The site on this NTP pyrophosphatase, a house-cleaning enzyme for non-canonical nucleotides, posed a problem of mixed chemistry. Aromatic and aliphatic side chains lay among acidic and basic ones, across both helices and loops, so a binder had to cover nonpolar surface while accommodating the charges beside it.

Target sequence: MINELAKEIHQNNVKKGFYEDEKNIGEMLALIHSEVSEALEADRKGFYVPIENRIDWLNDLESDSEFKSDFTELVKDTFEDELADIMIRVMDLAAHKEINLEEHIKGKLRYNKMREYKHGKRY

Starting design, an 88-residue minibinder: RSELAKKIYNKALLQFRRASSYAYTYKAKFELAEGFDEELFRKALDFGALAIAFYEIAVRYATPEEAKEVRKELERLLGAIEEVLRRQ

In silico complex, binder last:
Amino acid sequence: MINELAKEIHQNNVKKGFYEDEKNIGEMLALIHSEVSEALEADRKGFYVPIENRIDWLNDLESDSEFKSDFTELVKDTFEDELADIMIRVMDLAAHKEINLEEHIKGKLRYNKMREYKHGKRY
Amino acid sequence: RSELAKKIYNKALLQFRRASSYAYTYKAKFELAEGFDEELFRKALDFGALAIAFYEIAVRYATPEEAKEVRKELERLLGAIEEVLRRQ
């Protein structure tokens, strides 16, 4: 699931020319950080997709122009949208670096379950 | 249920959910606005009314199970519309 999305995201970004120039890790991490800042701003302004709003129909639209219009009016710049941007950039970076992100997440979750009651006192 | 009735149901359901989404979004913007924003108020109510119209079409062509689920969605929408009206 995550690895499949990361592969698709990265392939699309390569096709769009985002990797024509050499990219350093600092630049890629700064872009991720910028999306985190956008999420903070959205939260500060209360820009959320309303909890009652079921938007699953949006991804089922046949028309790309209707999808773009509805996405712009209902989703764009919301907190949920910024979280999606963060995840997309992280997955793209993982695919670019050929990191098995899915297995690393599984391992970390298992590790975290084994932490003592006072979790993370190792710092 | 005929294939035509199923097609009409699916189209009406899509429009019901689309209009509901706009109503909820304009309600949220109305709640965030400073003071009473008449344009946002009207848009929330207008899209709510549009959603109700598509609901009525959808349930005519729905199976009993489909109608039950869409009715729950309508009840939530009606609650949201009432909240908008209370601020008048």
């Amino acid at each position: 699931m995550i690895n499949e999305l990361a592969k698709e995201i990265h392939q699309n970004n390569v096709k769009k020319g985002f990797y024509e120039d050499e990219k350093n890790i600092g630049e890629m991490l700064a872009l991720i950080h910028s999306e985190v800042s956008e999420a903070l701003e959205a939260d500060r302004k209360g820009f959320y997709v309303p909890i009652e709003n079921r938007i699953d129909w949006l991804n089922d639209l046949e028309s790309d122009s209707e999808f773009k219009s509805d996405f712009t009016e209902l989703v764009k710049d919301t907190f949920e949208d910024e979280l999606a941007d963060i995840m997309i950039r992280v997955m793209d970076l993982a695919a670019h670096k050929e990191i098995n992100l899915e297995e690393h997440i599984k391992g970390k979750l298992r590790y975290n379950k084994m932490r003592e009651y006072k979790h993370g006192k190792r710092y | 249920r005929s294939e035509l009735a199923k097609k009409i149901y699916n189209k009406a359901l899509l429009q019901f959910r689309r209009a509901s989404s706009y109503a909820y979004t304009y309600k949220a913007k109305f709640e965030l606005a400073e003071g009473f924003d008449e344009e946002l108020f009207r848009k929330a109510l207008d899209f709510g009314a549009l959603a109700i119209a598509f609901y009525e079409i959808a349930v005519r062509y729905a199976t009993p199970e489909e109608a039950k689920e869409v009715r729950k969605e309508l009840e939530r929408l009606l609650g949201a519309i009432e909240e908008v009206l209370r601020r008048q």

All structures and all gains or losses in binding were computational predictions, and none was checked by experiment.

The starting binder laid helix 1 across the site. Its Leu14, Arg17 and Arg18 faced the target's Leu61, Trp57 and Asp70, its Ser21, Tyr22 and Thr25 gathered around the target's Leu74, and its Tyr24 and Leu32 met loop residues. From helix 3, binder Glu73 paired with target Arg54. The target had a Glu73 of its own. Every mutation below was in the binder.

Step 1 was Tyr24Trp, and predicted binding was essentially unchanged. The new ring in helix 1 still lay against the target's Pro50 and Glu52 but no longer Asn53, while binder Tyr26 gained a hydrogen bond to target Glu73. Either aromatic apparently suited this loop, and tyrosine was kept.

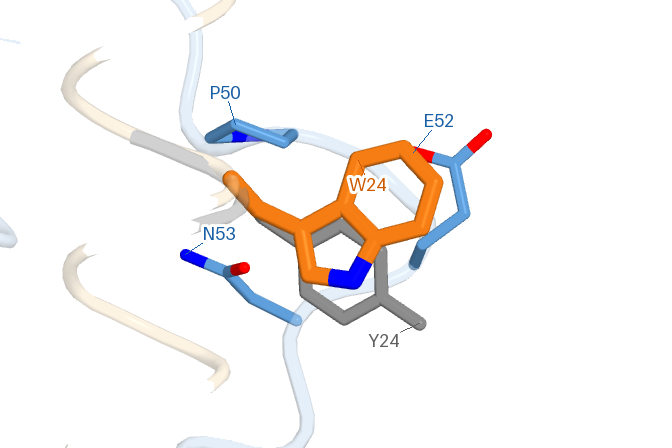
Tyr24Trp beside target Pro50, Glu52 and Asn53, with the old side chain gray, the new one orange and target residues blue. These views use one predicted model apiece and draw its polar contacts as dashes; the text follows the consensus of the predictions, so the two can differ.

Step 2, Arg18Trp, was computed to be unfavorable. Arginine had rested on the target's Trp57 and formed a salt bridge with Asp70. Tryptophan managed only a hydrogen bond to Asp70, and binder Ser21 also lost its packing against Trp57. A neutral, rigid ring seemed a poor substitute for a long cation.

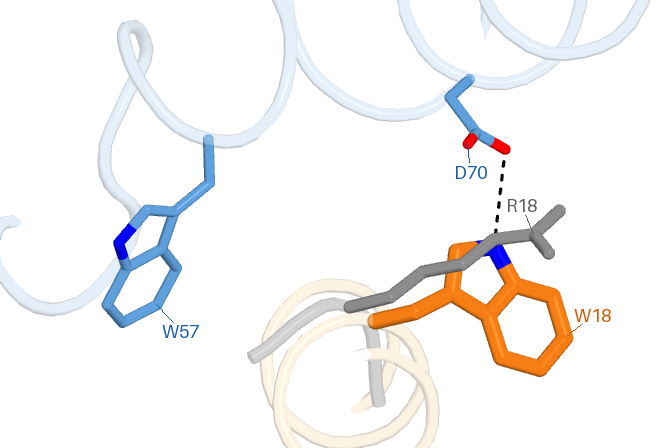
Arg18Trp with target Trp57 and Asp70.

Step 3, Ala67Arg, made no appreciable difference to predicted binding. Neither side chain at this helix 3 position made lasting contact with the target, which probably explained the indifference. Alanine stayed.

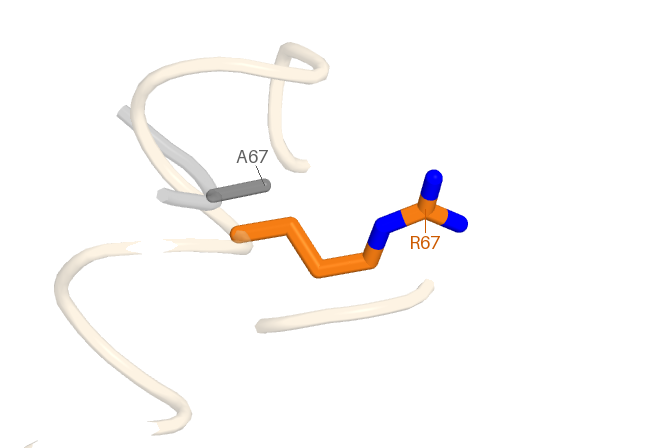
Ala67Arg, with no target residue near enough to be drawn.

In step 4, Tyr24Arg was predicted to bind much worse. The variant could not be placed reliably on the target, so its contacts were unknown. Although target Glu52 offered an opposite charge, a flexible cation may have been unable to replace a flat ring against Pro50.

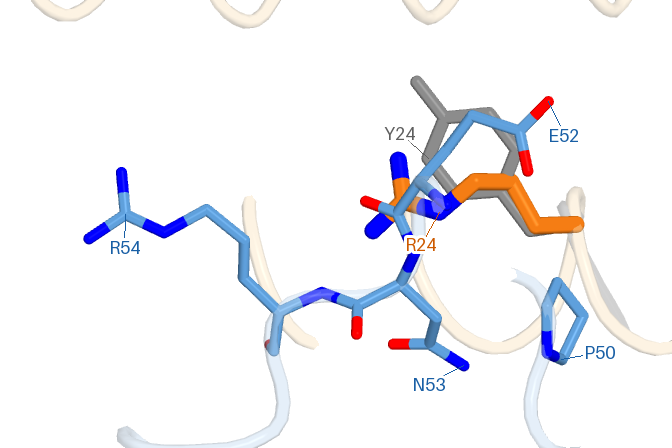
Tyr24Arg laid onto the earlier design's pose, near target Pro50, Glu52, Asn53 and Arg54.

Step 5 combined Arg17Leu/Leu32Arg, and predicted binding was improved. Leucine at 17 preserved the contact with target Trp57 while removing a positive charge close to target Arg54, against which binder Glu73 now packed as well. Further along helix 1, Leu32 had simply touched the target's Gly46, whereas Arg32 hydrogen-bonded to its backbone and lay against Phe47. Either mutation could have helped. Both were carried forward, and this became the best design so far.

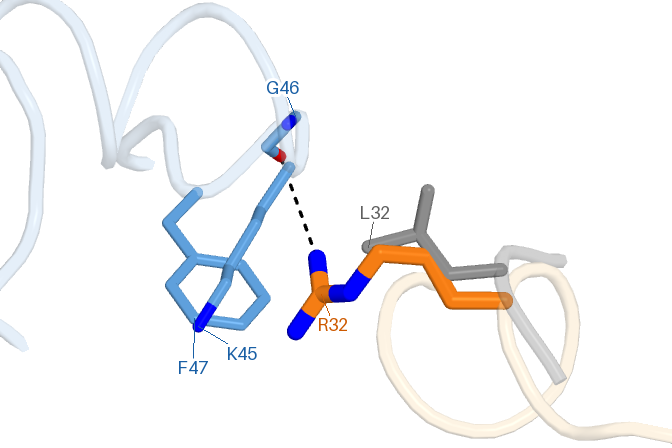
Leu32Arg with target Lys45, Gly46 and Phe47.

For step 6, Leu17Ile/Tyr24Asp, the predicted effect was negative. Isoleucine still reached the target's Trp57, but Asp24 held only Pro50 and put a negative charge beside Glu52. Binder Ser21 lost its hold on Trp57, and binder Glu73 its packing against target Arg54. Repulsion and the missing ring were plausible causes, though the isoleucine could have contributed.

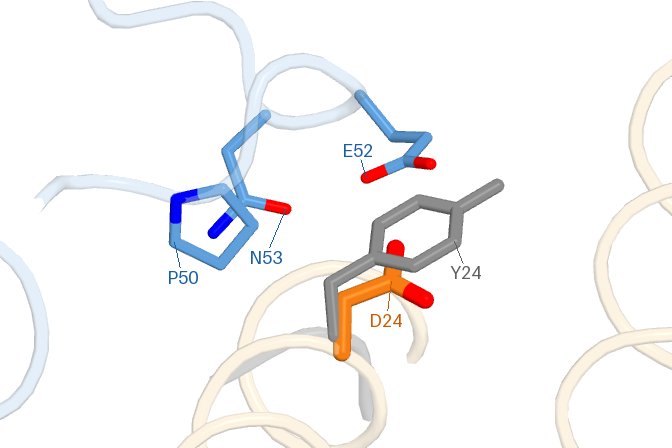
Tyr24Asp with target Pro50, Glu52 and Asn53.

Step 7, Tyr22Lys/Tyr26Arg, was predicted to impair binding severely, and no dependable model of the complex emerged. In the best design so far, Tyr22 hydrogen-bonded to the target's Asp70 and covered Asp70, Glu73 and Leu74, while Tyr26 hydrogen-bonded to target Glu73. Cations facing these acids apparently could not make up for the loss of the rings.

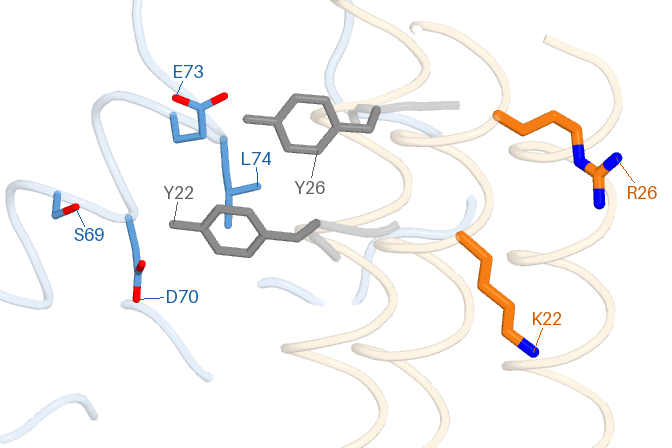
Tyr22Lys/Tyr26Arg laid onto the earlier design's pose, near target Ser69, Asp70, Glu73 and Leu74.

With Leu17Ala/Thr25Tyr in step 8, predicted binding was reduced. Ala17 still touched target Trp57. Tyr25 gave up threonine's hydrogen bond to target Asn53, stayed against Leu74, and bonded to the backbone and side chain of target Glu73. Binder Ser21 and Lys27 gained polar links to the target's Asn53 and Glu52, but binder Ser21, Tyr24 and Arg32 lost packing against the target's Leu74, Pro50 and Phe47, respectively. The new bonds may have come at the cost of a close fit.

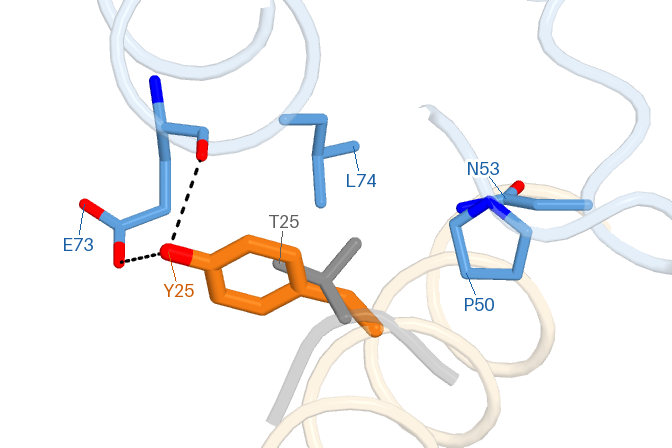
Thr25Tyr with target Pro50, Asn53, Glu73 and Leu74.

Step 9, Arg32Asn, was predicted to bind worse. Asparagine only grazed the target's Gly46, losing both the backbone hydrogen bond and the contact with Phe47. It was probably too short to span the gap to this loop.

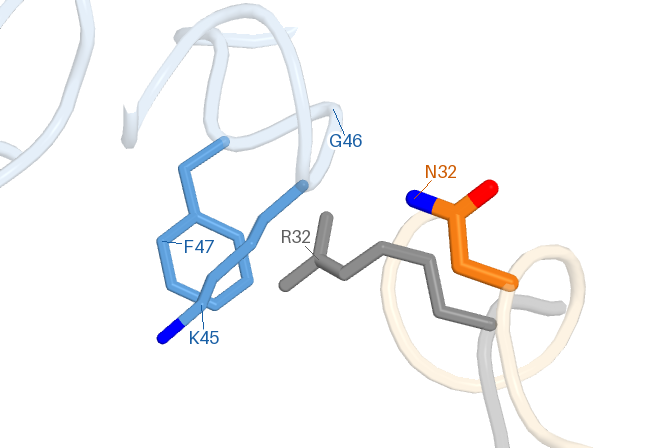
Arg32Asn with target Lys45, Gly46 and Phe47.

Step 10 paired Arg18Tyr/Lys29Leu and was computed to be strongly unfavorable, with the binder's placement left uncertain. The mutations removed the salt bridges from binder Arg18 to target Asp70 and from binder Lys29 to target Glu73. Losing positive charge opposite this acidic helix was a likely cause, but the share of each mutation was unknown.

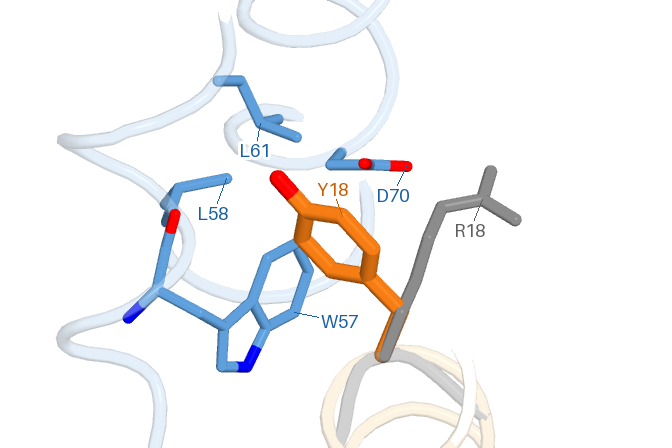
Arg18Tyr laid onto the earlier design's pose, near target Trp57, Leu58, Leu61 and Asp70.

In step 11, Ser21Arg, predicted binding was sharply reduced, and no trustworthy binding geometry was found. Serine had sat against the target's Trp57 and Leu74, hydrogen-bonding to the tryptophan. So confined a spot probably could not accommodate a long, charged side chain.

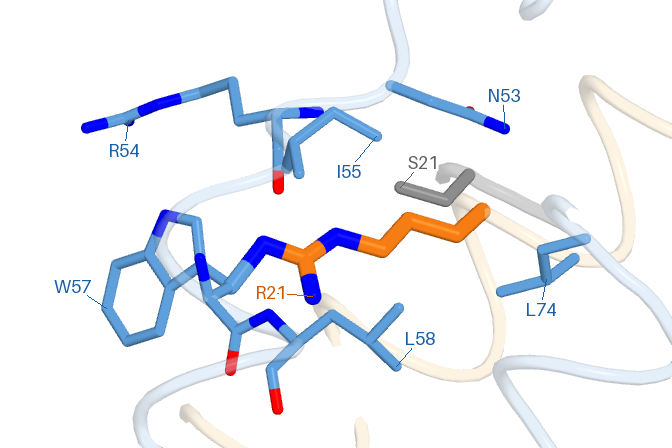
Ser21Arg among target Asn53, Arg54, Ile55, Trp57, Leu58 and Leu74.

Step 12, Leu17Ala/Tyr22Ala, had a strongly negative predicted effect and again left the arrangement of the complex in doubt. It trimmed the side chains that had covered the target's Trp57 and its patch of Asp70, Glu73 and Leu74. Ala17 had been compatible with a defined complex in step 8, so suspicion fell more on the loss of Tyr22.

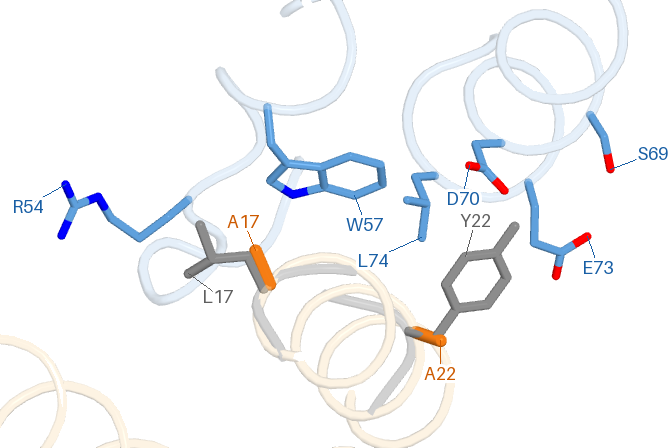
Leu17Ala/Tyr22Ala laid onto the earlier design's pose, near target Arg54, Trp57, Ser69, Asp70, Glu73 and Leu74.

Step 13, Ser21Pro/Glu73Asp, was predicted to bind far worse. Pro21 touched the target's Asn53, Trp57 and Leu74 and made a backbone hydrogen bond to Asn53, and Asp73 retained the salt bridge to target Arg54 without the packing. However, binder Leu14 and Leu17 came away from Trp57, and Leu14 from target Leu61. Proline lacks the amide hydrogen a helix needs and may have distorted helix 1, although its effect was not isolated.

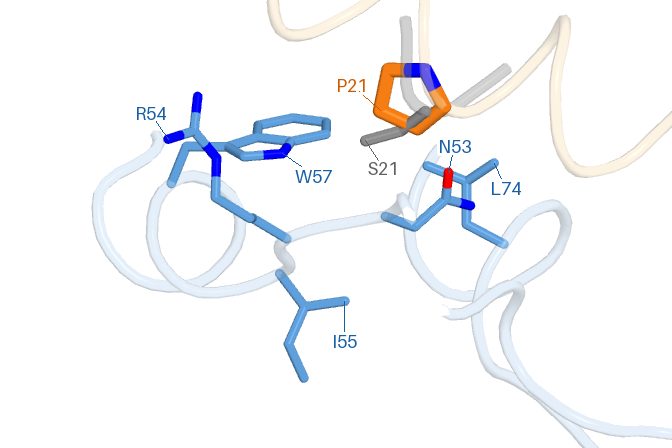
Ser21Pro with target Asn53, Arg54, Ile55, Trp57 and Leu74.

Leu17Arg/Ser21Leu, in step 14, was predicted to impair binding. Arg17 stayed against target Trp57. Leu21 lacked serine's hydrogen bond to that residue but extended its contacts to target Asn53 and Leu58. Binder Leu14 and Arg18 both left Trp57, with Arg18 turning toward the target's Leu61 and Glu66. Extra bulk at 21 may have displaced its neighbors, but the return of arginine at 17 could also have been responsible.

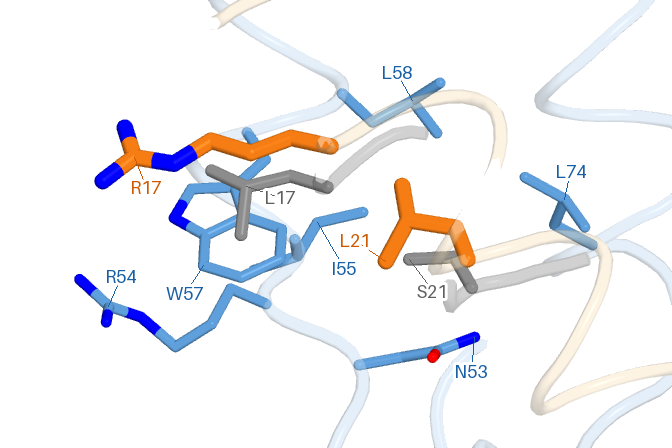
Leu17Arg/Ser21Leu with target Asn53, Arg54, Ile55, Trp57, Leu58 and Leu74.

Step 15 was Arg18Asn, and predicted binding was greatly reduced. Asparagine still touched target Trp57, but the salt bridge to Asp70 became a neutral hydrogen bond. Together with step 2, this suggested that the position needed a positive charge, although the contacts did not explain why asparagine fared worse than tryptophan.

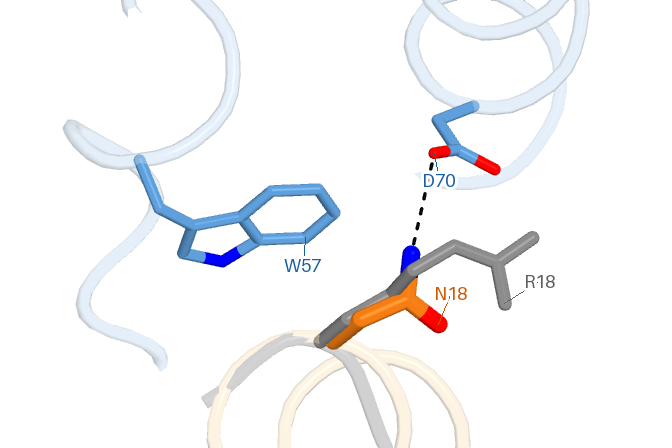
Arg18Asn with target Trp57 and Asp70.

Step 16, Tyr22Gly, was computed to be highly unfavorable. Glycine made only marginal contact with target Leu74 and none with Asp70 or Glu73, and binder Ser21 slipped off Leu74 too. New contacts elsewhere, including a salt bridge from binder Arg18 to target Glu66, did not compensate. This single mutation supported a central role for the tyrosine, though glycine may also have loosened the helix.

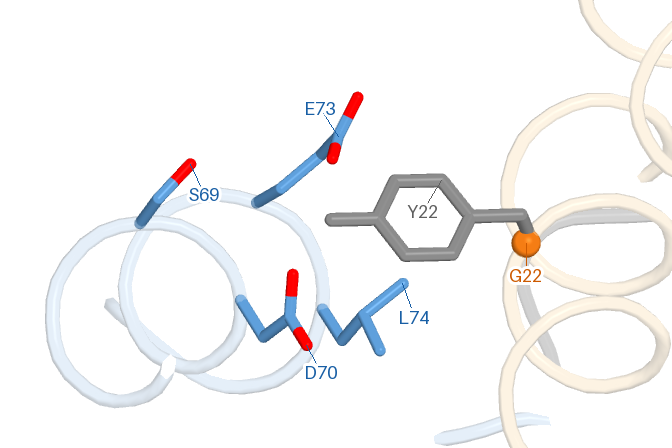
Tyr22Gly with target Ser69, Asp70, Glu73 and Leu74.

Arg32Met, in step 17, left predicted binding about the same. Methionine lay against the target's Gly46 and Phe47 without the backbone hydrogen bond. Set beside the asparagine result, this implied that reaching the loop mattered more than charge. Arginine was retained.

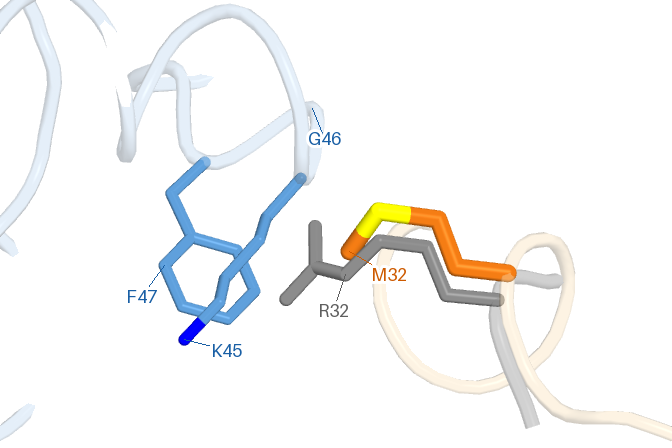
Arg32Met with target Lys45, Gly46 and Phe47.

Step 18, Glu73Arg in the binder's helix 3, was predicted to improve binding. The salt bridge to target Arg54 gave way to a like-charge pairing, yet the new arginine still lay against Arg54 and hydrogen-bonded to the backbone of target Glu52. Binder Arg18 gained a salt bridge to target Glu66, Ser21 shifted from target Trp57 toward Asn53, and Tyr24 left Asn53. Arginines can stack despite their charge, and the new bonds may have outweighed the repulsion. The mutation was kept.

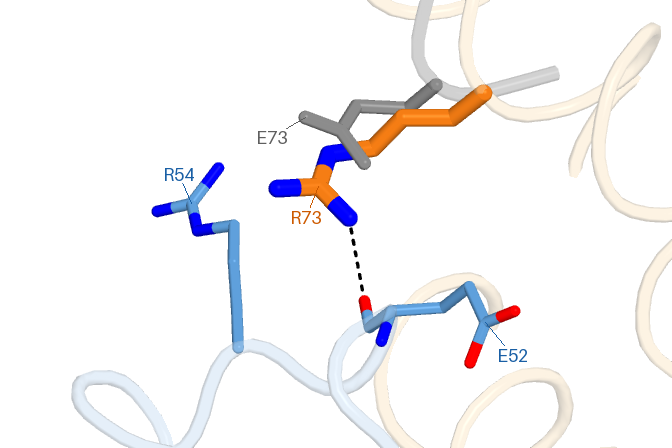
Glu73Arg with target Glu52 and Arg54.

That design, carrying Arg17Leu/Leu32Arg/Glu73Arg, was the best overall. It was predicted to bind better than the start, with a confidently modelled interface.

Final sequence: RSELAKKIYNKALLQFLRASSYAYTYKAKFERAEGFDEELFRKALDFGALAIAFYEIAVRYATPEEAKEVRKRLERLLGAIEEVLRRQ

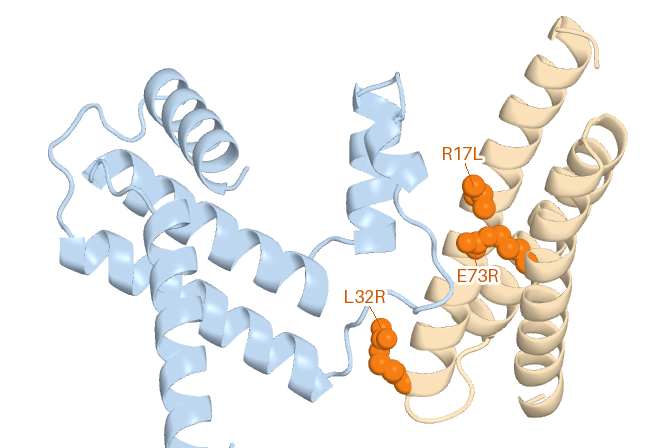
The final complex, with the target pale blue, the binder pale orange and the side chains that differ from the start as orange spheres.

The predictions favored a binder whose helix 1 carried most of the interface. Binder position 18 wanted arginine, lying across the target's Trp57 and pairing with Asp70 and Glu66. Position 22 wanted tyrosine over the target's Asp70, Glu73 and Leu74, and position 24 an aromatic ring against Pro50 and Glu52. The best design had leucines at 14 and 17 covering target Trp57, and small polar residues at 21 and 25 beside target Asn53 and Leu74. Position 32 suited a long side chain, arginine or methionine, that reached target Phe47, and position 73 did best with an arginine bonded to the backbone of target Glu52.

The predictions argued against neutral replacements at 18, removing the ring at 22, charge at 24, arginine at 21 and a short side chain at 32. Proline or leucine at 21 and tyrosine at 25 also looked unpromising, though they were tried only alongside other mutations. Charge complementarity alone was an unreliable guide, and new contacts tended not to help when the surrounding packing was lost.